The target was the FHA domain-containing protein from Sessilibacter corallicola.

Target sequence: MTVPSVKENLSQWSLVANDSWIKGQRFQLAKGAQTIGRSTDATLTFPSKHLSRLHAEITVSEDFLFVTDLKSANGTFVNGKLINSAKIKPGDHIRFDQFSFVVEGPQNHA

Starting minibinder sequence: SLRGKSLDELMALLRAAFRAGDRKRLKRIARQFKRVMKRDGHPADPEVEDLADFFWRMIAQQEAQ

Predicted starting complex, target first:
């Protein structure tokens, strides 16, 4: 089993699938820029023909998550609203085609 | 037997196969998962020949935390 031999530069941000056949699955995000799409060239690859090959880019730091649509065929939605780019807060909902996620991230109250 | 299992049950079996390093079993479970997806109205993307690779990568990332 080779999978966890390298600890990535993982962040406190995660996407938790809220519907579809991946409902309940958690995808922890690494710091930096990551792509989501149907292509295996994307950092997060989801097997759906309606998802663009490179659909969106997610930029992650300690304190922010920023999502940018990469001219996807079906758009990227945050809290039900079509976006070109958006800054994301914990609890926000992001949708890429059939895949909807609730964002988990650091709480800024300590 | 994999017959009659829900997607949730098949996901648990995929995780167990991953932890055991049993790629052959994981591939069989993934094929059944795909069949149940199709019956539940969630057909796999035609570009994904081997859903097993997707599950391997997904579970690997999840188990790494």
């Amino acid at each position: 089993m080779t999978v966890p031999s390298v600890k990535e530069n993982l962040s406190q941000w995660s996407l938790v699938a809220n519907d579809s056949w991946i409902k309940g699955q958690r995808f922890q995000l690494a710091k930096g820029a990551q792509t989501i799409g149907r292509s295996t060239d994307a950092t997060l690859t989801f097997p759906s023909k309606h998802l663009s090959r490179l659909h969106a880019e997610i930029t992650v730091s300690e304190d922010f998550l920023f999502v940018t649509d990469l001219k996807s065929a079906n758009g990227t939605f945050v809290n039900g609203k079509l976006i070109n780019s958006a800054k994301i807060k914990p609890g926000d909902h992001i949708r890429f085609d059939q895949f909807s996620f609730v964002v988990e991230g650091p709480q800024n109250h300590a | 037997s994999l017959r009659g299992k829900s997607l949730d049950e098949l996901m648990a079996l995929l995780r167990a196969a991953f932890r055991a390093g049993d790629r052959k079993r994981l591939k069989r479970i993934a094929r059944q998962f795909k069949r149940v997806m199709k019956r539940d109205g969630h057909p796999a993307d035609p570009e994904v020949e081997d859903l097993a690779d997707f599950f391997w990568r997904m579970i690997a990332q999840q188990e790494a935390q």

All structures and effects on binding described here came from computational prediction, not from experiments.

## Step 1: R15K+R57S

Binder R15, in helix 1, hydrogen-bonded to target Q25, while R57, in helix 3, grazed target T40. The pair was predicted to destabilize the complex severely, and the starting design remained the parent. No reliable binding mode emerged. Lysine may have been unable to reproduce arginine's hydrogen bond, although R57S could also have been responsible.

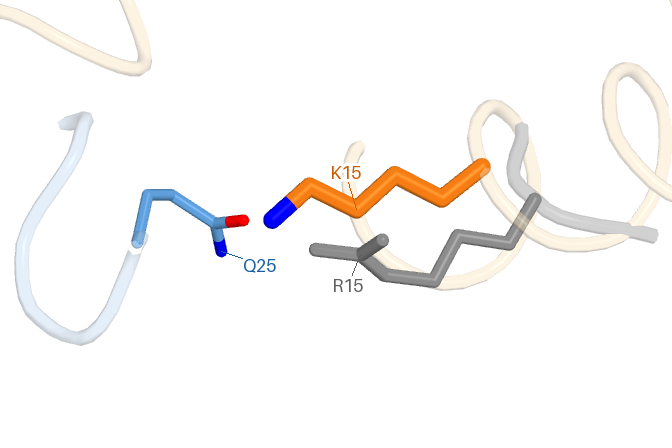
R15K near target Q25, with the old side chain in gray, the new one in orange and the target in blue. Each close-up shows one of several predicted models, with close polar atoms joined by dashes; the text goes by what most predictions agree on, which may be fewer bonds.

## Step 2: F18W

F18, in binder helix 1, had no consistent contact with the target. The predicted effect of tryptophan was strongly negative, and the parent was kept. The variant could not be placed with confidence. The contacts did not explain this, but the larger ring may have disturbed the binder's own packing.

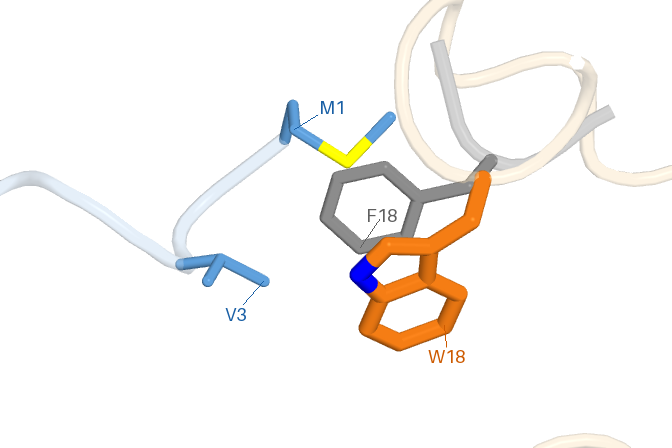
F18W with target M1 and V3.

## Step 3: F54L

F54, in binder helix 3, lay against target W21, I22, T45, F46 and P47. Leucine was predicted to be very harmful and was discarded. The binder no longer had a well-defined position, suggesting that this largely nonpolar patch needed a broad aromatic ring, which a smaller, branched side chain could not replace.

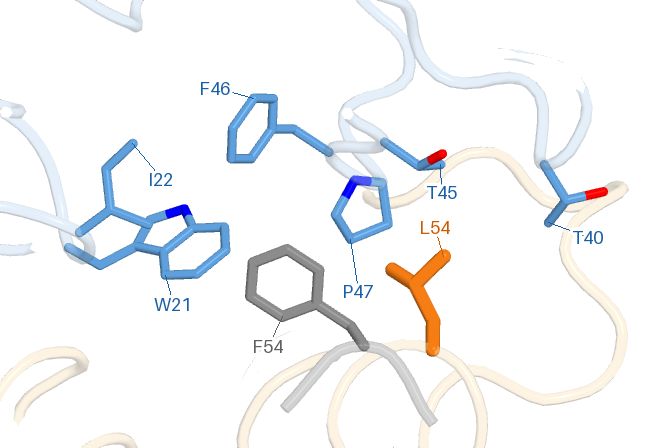
F54L among target W21, I22, T45, F46 and P47.

## Step 4: R23Q+F33Y

Both mutations fell in binder helix 2, where R23 made no lasting target contact and F33 rested on target W21. Together they were predicted to stabilize the complex, and the variant became the parent. Q23 stayed clear of the target, whereas Y33 hydrogen-bonded to the W21 backbone. Binder P46 also gained contact with target P47, and F54 with target F27. The added hydroxyl, supplying a polar anchor while preserving the ring, was a plausible cause, though F33Y was not tested alone.

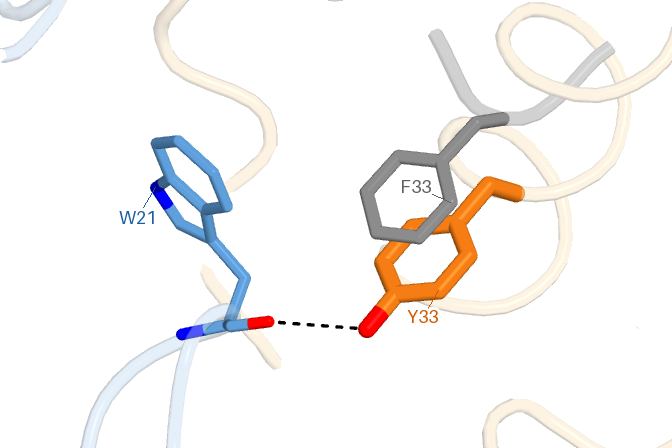
F33Y beside target W21.

## Step 5: Q61R

Q61, near the end of binder helix 3, only brushed target Q28. Arginine was predicted to be very helpful and was carried forward. R61 hydrogen-bonded to the Q28 backbone and leaned on target L44. Elsewhere, binder H42 picked up contact with target S20, and F54 lost its contact with F27. Arginine's length probably let it cover a nonpolar side chain and donate a hydrogen bond to the target's strand at once.

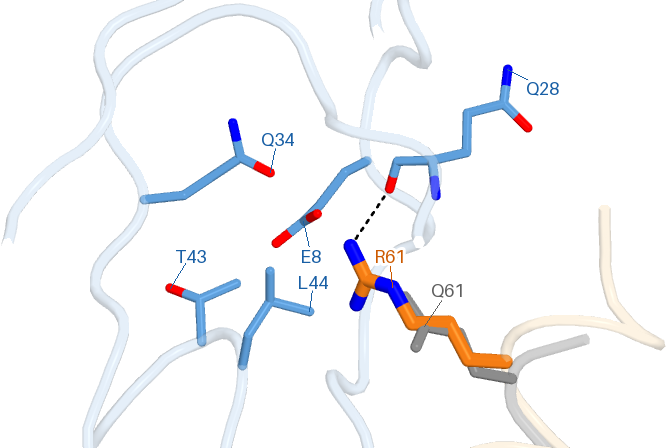
Q61R with target Q28, Q34, T43 and L44.

## Step 6: R15Y+W56M

Binder R15 donated a hydrogen bond to target Q25, and W56, in helix 3, had no regular partner on the target. The predicted effect was sharply negative, so the parent stood. No dependable arrangement was found. A rigid ring may have suited Q25 poorly, or removing tryptophan may have loosened the binder's fold.

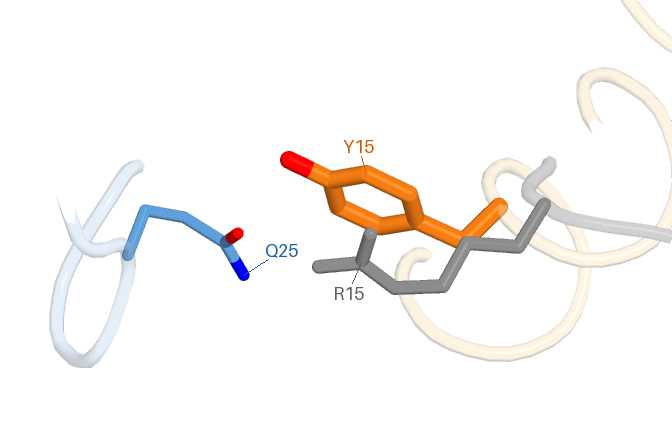
R15Y near target Q25.

## Step 7: Q23R+P46M

Binder Q23, which did not engage the target, reverted to arginine, and the loop residue P46, which touched target P47, became methionine. The combination was predicted to be harmless but offered no clear gain, and it was not adopted. R23 again made no steady contact. M46 reached both target W21 and P47, while binder D45 lost its hydrogen bond to the target K49 backbone. The extra nonpolar contact may have offset that loss.

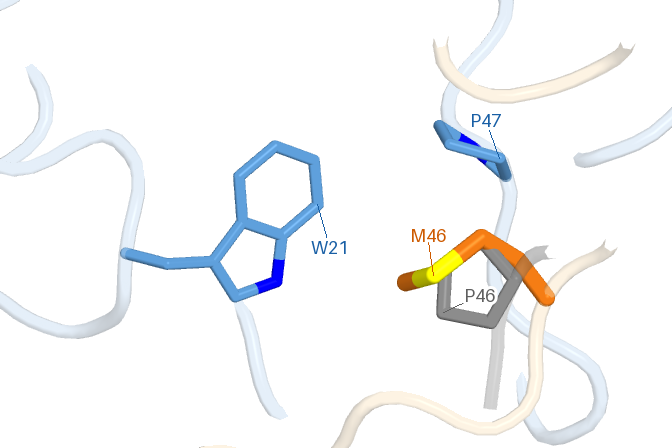
P46M with target W21 and P47.

## Step 8: P43L

P43, in the same binder loop, sat against target Q98. Leucine was predicted to destabilize the complex greatly, leaving the parent in place. L43 only skimmed target W21, and binder Y33 no longer packed against that tryptophan. Proline's rigidity may have held the loop in a shape that supported the neighboring contacts.

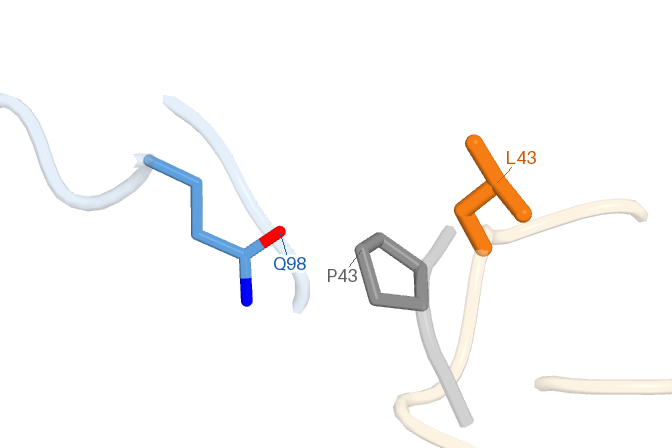
P43L near target Q98.

## Step 9: L7Y+R57I

Binder L7, in helix 1, lightly touched target W21, and R57 was similarly marginal at target T40 and T45. This pair was predicted to be highly harmful and was dropped. The binder's placement became uncertain. Such faint contacts explained little, although tyrosine may have fitted poorly in the space that leucine occupied.

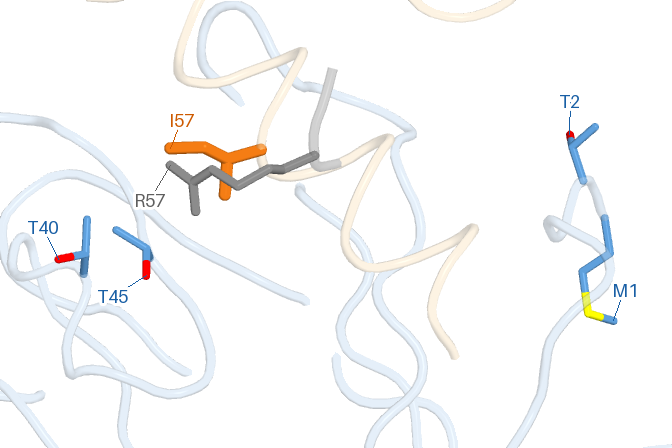
R57I with target M1, T2, T40 and T45.

## Step 10: L7V

Here binder L7, at the fringe of target W21, was changed alone. The predicted effect was heavily negative, and the parent was retained. V7 had no stable target contact, and the interface rearranged. Binder A44 met W21, and D45 packed against and hydrogen-bonded to target S48, but binder P43, P46 and F55 lost target Q98, P47 and W21, respectively. With step 9, this suggested that leucine's particular shape helped position the binder's helices.

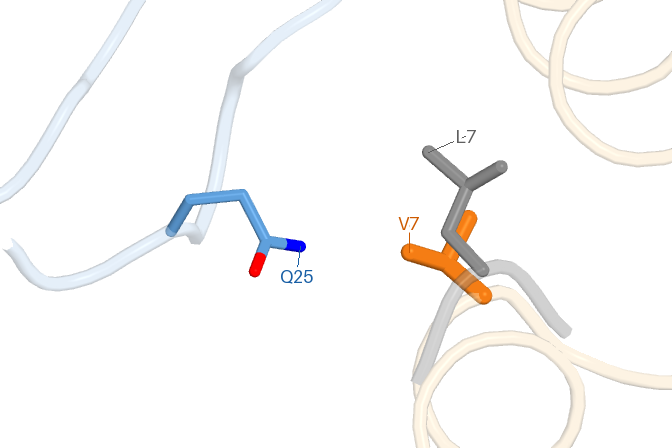
L7V with target Q25.

## Step 11: Q62S

Q62, in binder helix 3, hydrogen-bonded to target Q25 and to the backbone of target R26. Serine was predicted to destabilize the complex markedly and was not kept. No convincing complex was modelled. Although also polar, serine was probably too short to bridge these partners as the glutamine amide had.

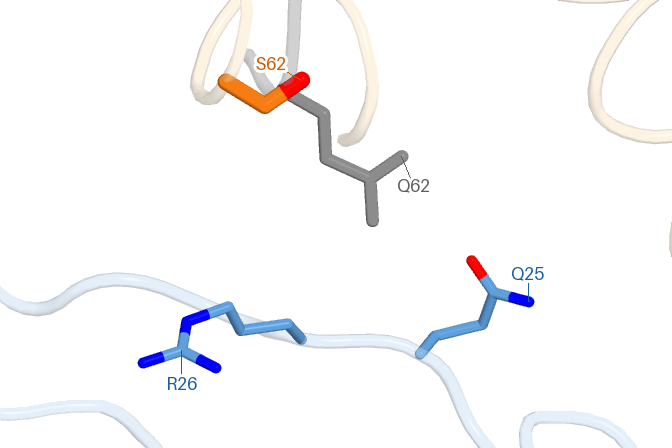
Q62S with target Q25 and R26.

## Step 12: H42Y+D50E

H42, in the binder loop, lay on target S20 and W21, while D50, in helix 3, just reached target P47. The two mutations were predicted to be very harmful, and the parent was unchanged. The variant lacked a trustworthy orientation. Both side chains grew, and crowding by tyrosine near W21 was one possible cause, but their effects could not be separated.

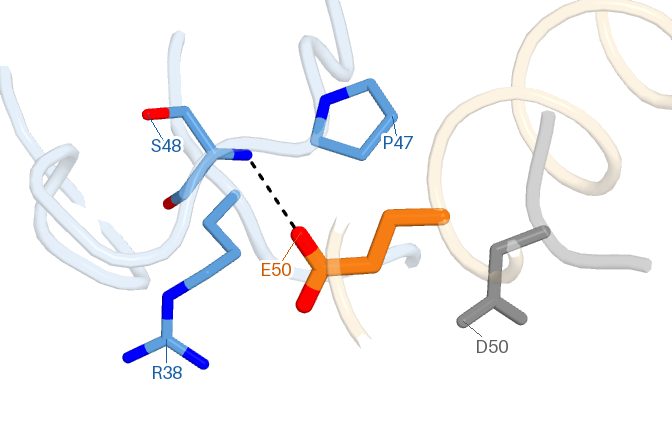
D50E near target R38, P47 and S48.

## Step 13: P46D+F54Y

Binder P46 contacted target P47, and F54 covered target W21, I22, F46 and P47. A large negative effect was predicted, and the variant was set aside. Its binding geometry was unresolved. Both mutations brought polar groups to nonpolar surfaces, where shedding water may have been costly. Either could have caused the decline.

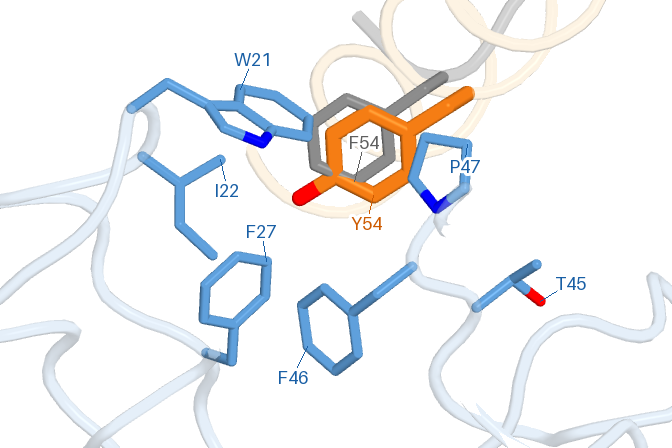
F54Y among target W21, I22, F27, F46 and P47.

## Step 14: P46R+R57E

Binder P46 rested on target P47, and R57 lay at the edge of target T40 and T45. These mutations were predicted to destabilize the complex substantially and were rejected. No credible placement resulted. Alongside steps 7 and 13, this suggested that position 46 accepted a nonpolar residue more readily than a charged one, though the charge reversal at 57 confounded the comparison.

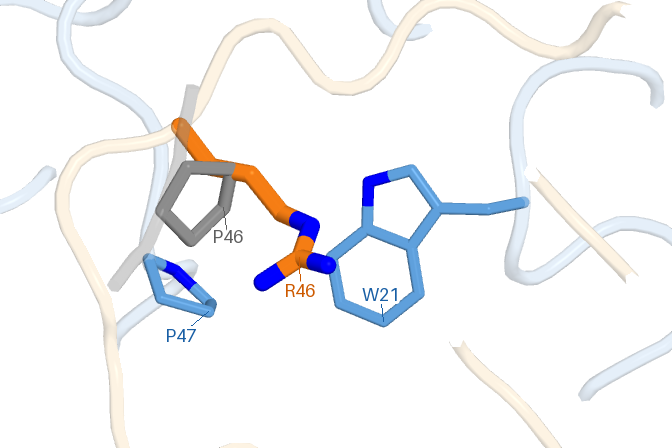
P46R with target W21 and P47.

## Step 15: R15L+A64L

Binder R15 bonded to target Q25, and A64, near the binder's C-terminus, made glancing contact with target K7. The double leucine variant was predicted to be severely harmful, so the parent stayed. The model gave no firm position for it. Leucine's side chain could not hydrogen-bond to Q25, a likely cost, but every R15 replacement had come with a second mutation.

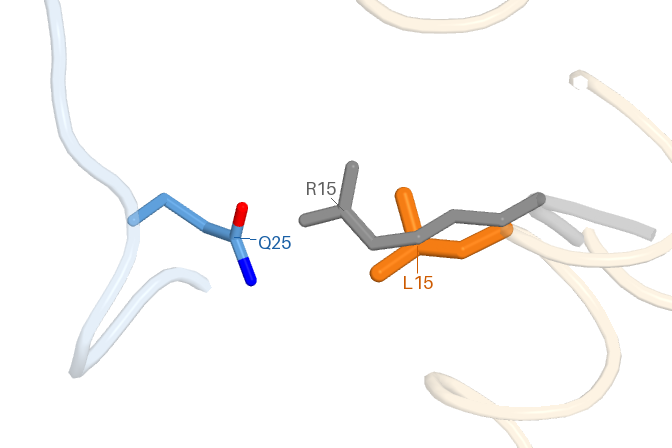
R15L near target Q25.

## Step 16: M37N

M37, in binder helix 2, packed against target W21. For asparagine, the predicted effect was strongly negative, and the mutation was not retained. The binder did not settle reliably on the target. A short, polar amide was probably a poor substitute for methionine's flexible, nonpolar chain against the indole ring.

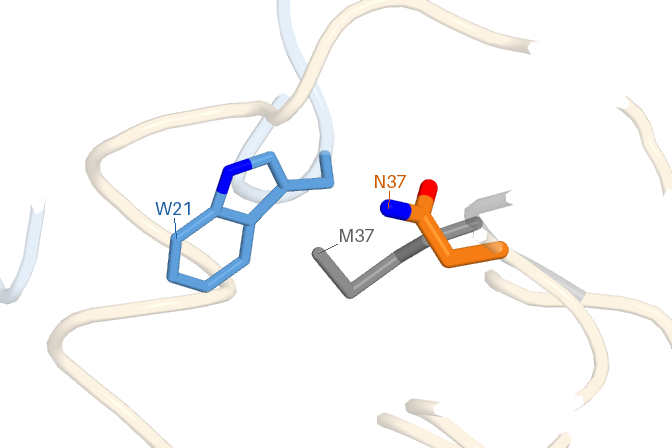
M37N beside target W21.

## Step 17: R61E+Q62R

Binder R61 engaged the target Q28 backbone and L44, while Q62 bonded to target Q25 and the R26 backbone. Changing both was predicted to destabilize the complex drastically, and the parent was kept. No well-supported interface remained. Glutamate could not donate arginine's hydrogen bond, and arginine at 62 may have fitted the glutamine's partners poorly.

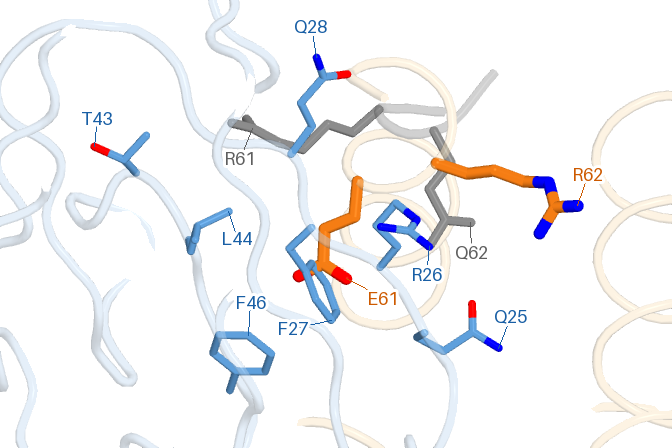
R61E+Q62R with target Q25, R26, Q28 and L44.

## Final design and target preferences

The best design came from step 5 and carried R23Q+F33Y+Q61R. Its modelled interface was confident, and it was predicted to be much more stable in complex than the starting design.

Final sequence: SLRGKSLDELMALLRAAFRAGDQKRLKRIARQYKRVMKRDGHPADPEVEDLADFFWRMIARQEAQ

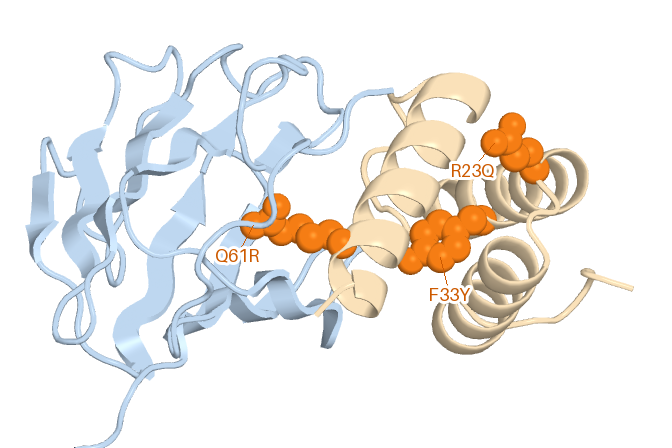
The final complex, with the target in pale blue, the binder in pale orange and the mutated side chains as orange spheres.

The predictions favored nonpolar and aromatic cover around target W21, supplied by binder Y33, M37, H42, L51, F54 and F55. Phenylalanine suited position 54, which also spanned target I22, F46 and P47, and tyrosine at 33 added a backbone hydrogen bond.

Along the target strand from Q25 to Q28, they favored long hydrogen-bonding side chains: binder R15, Q62 and especially R61, the one isolated improvement. Binder M11 and M58 provided nonpolar packing beside them. In the binder loop, proline was preferred at 43, proline or methionine was accepted at 46, and D45 bonded to the target K49 backbone.

The predictions argued against shrinking F54 or Q62, placing a small polar residue at 37 and, less certainly, replacing R15 or introducing charge at 46. They also disfavored the changes tried at binder L7 and F18, so little target contact did not mean that a position was free to vary.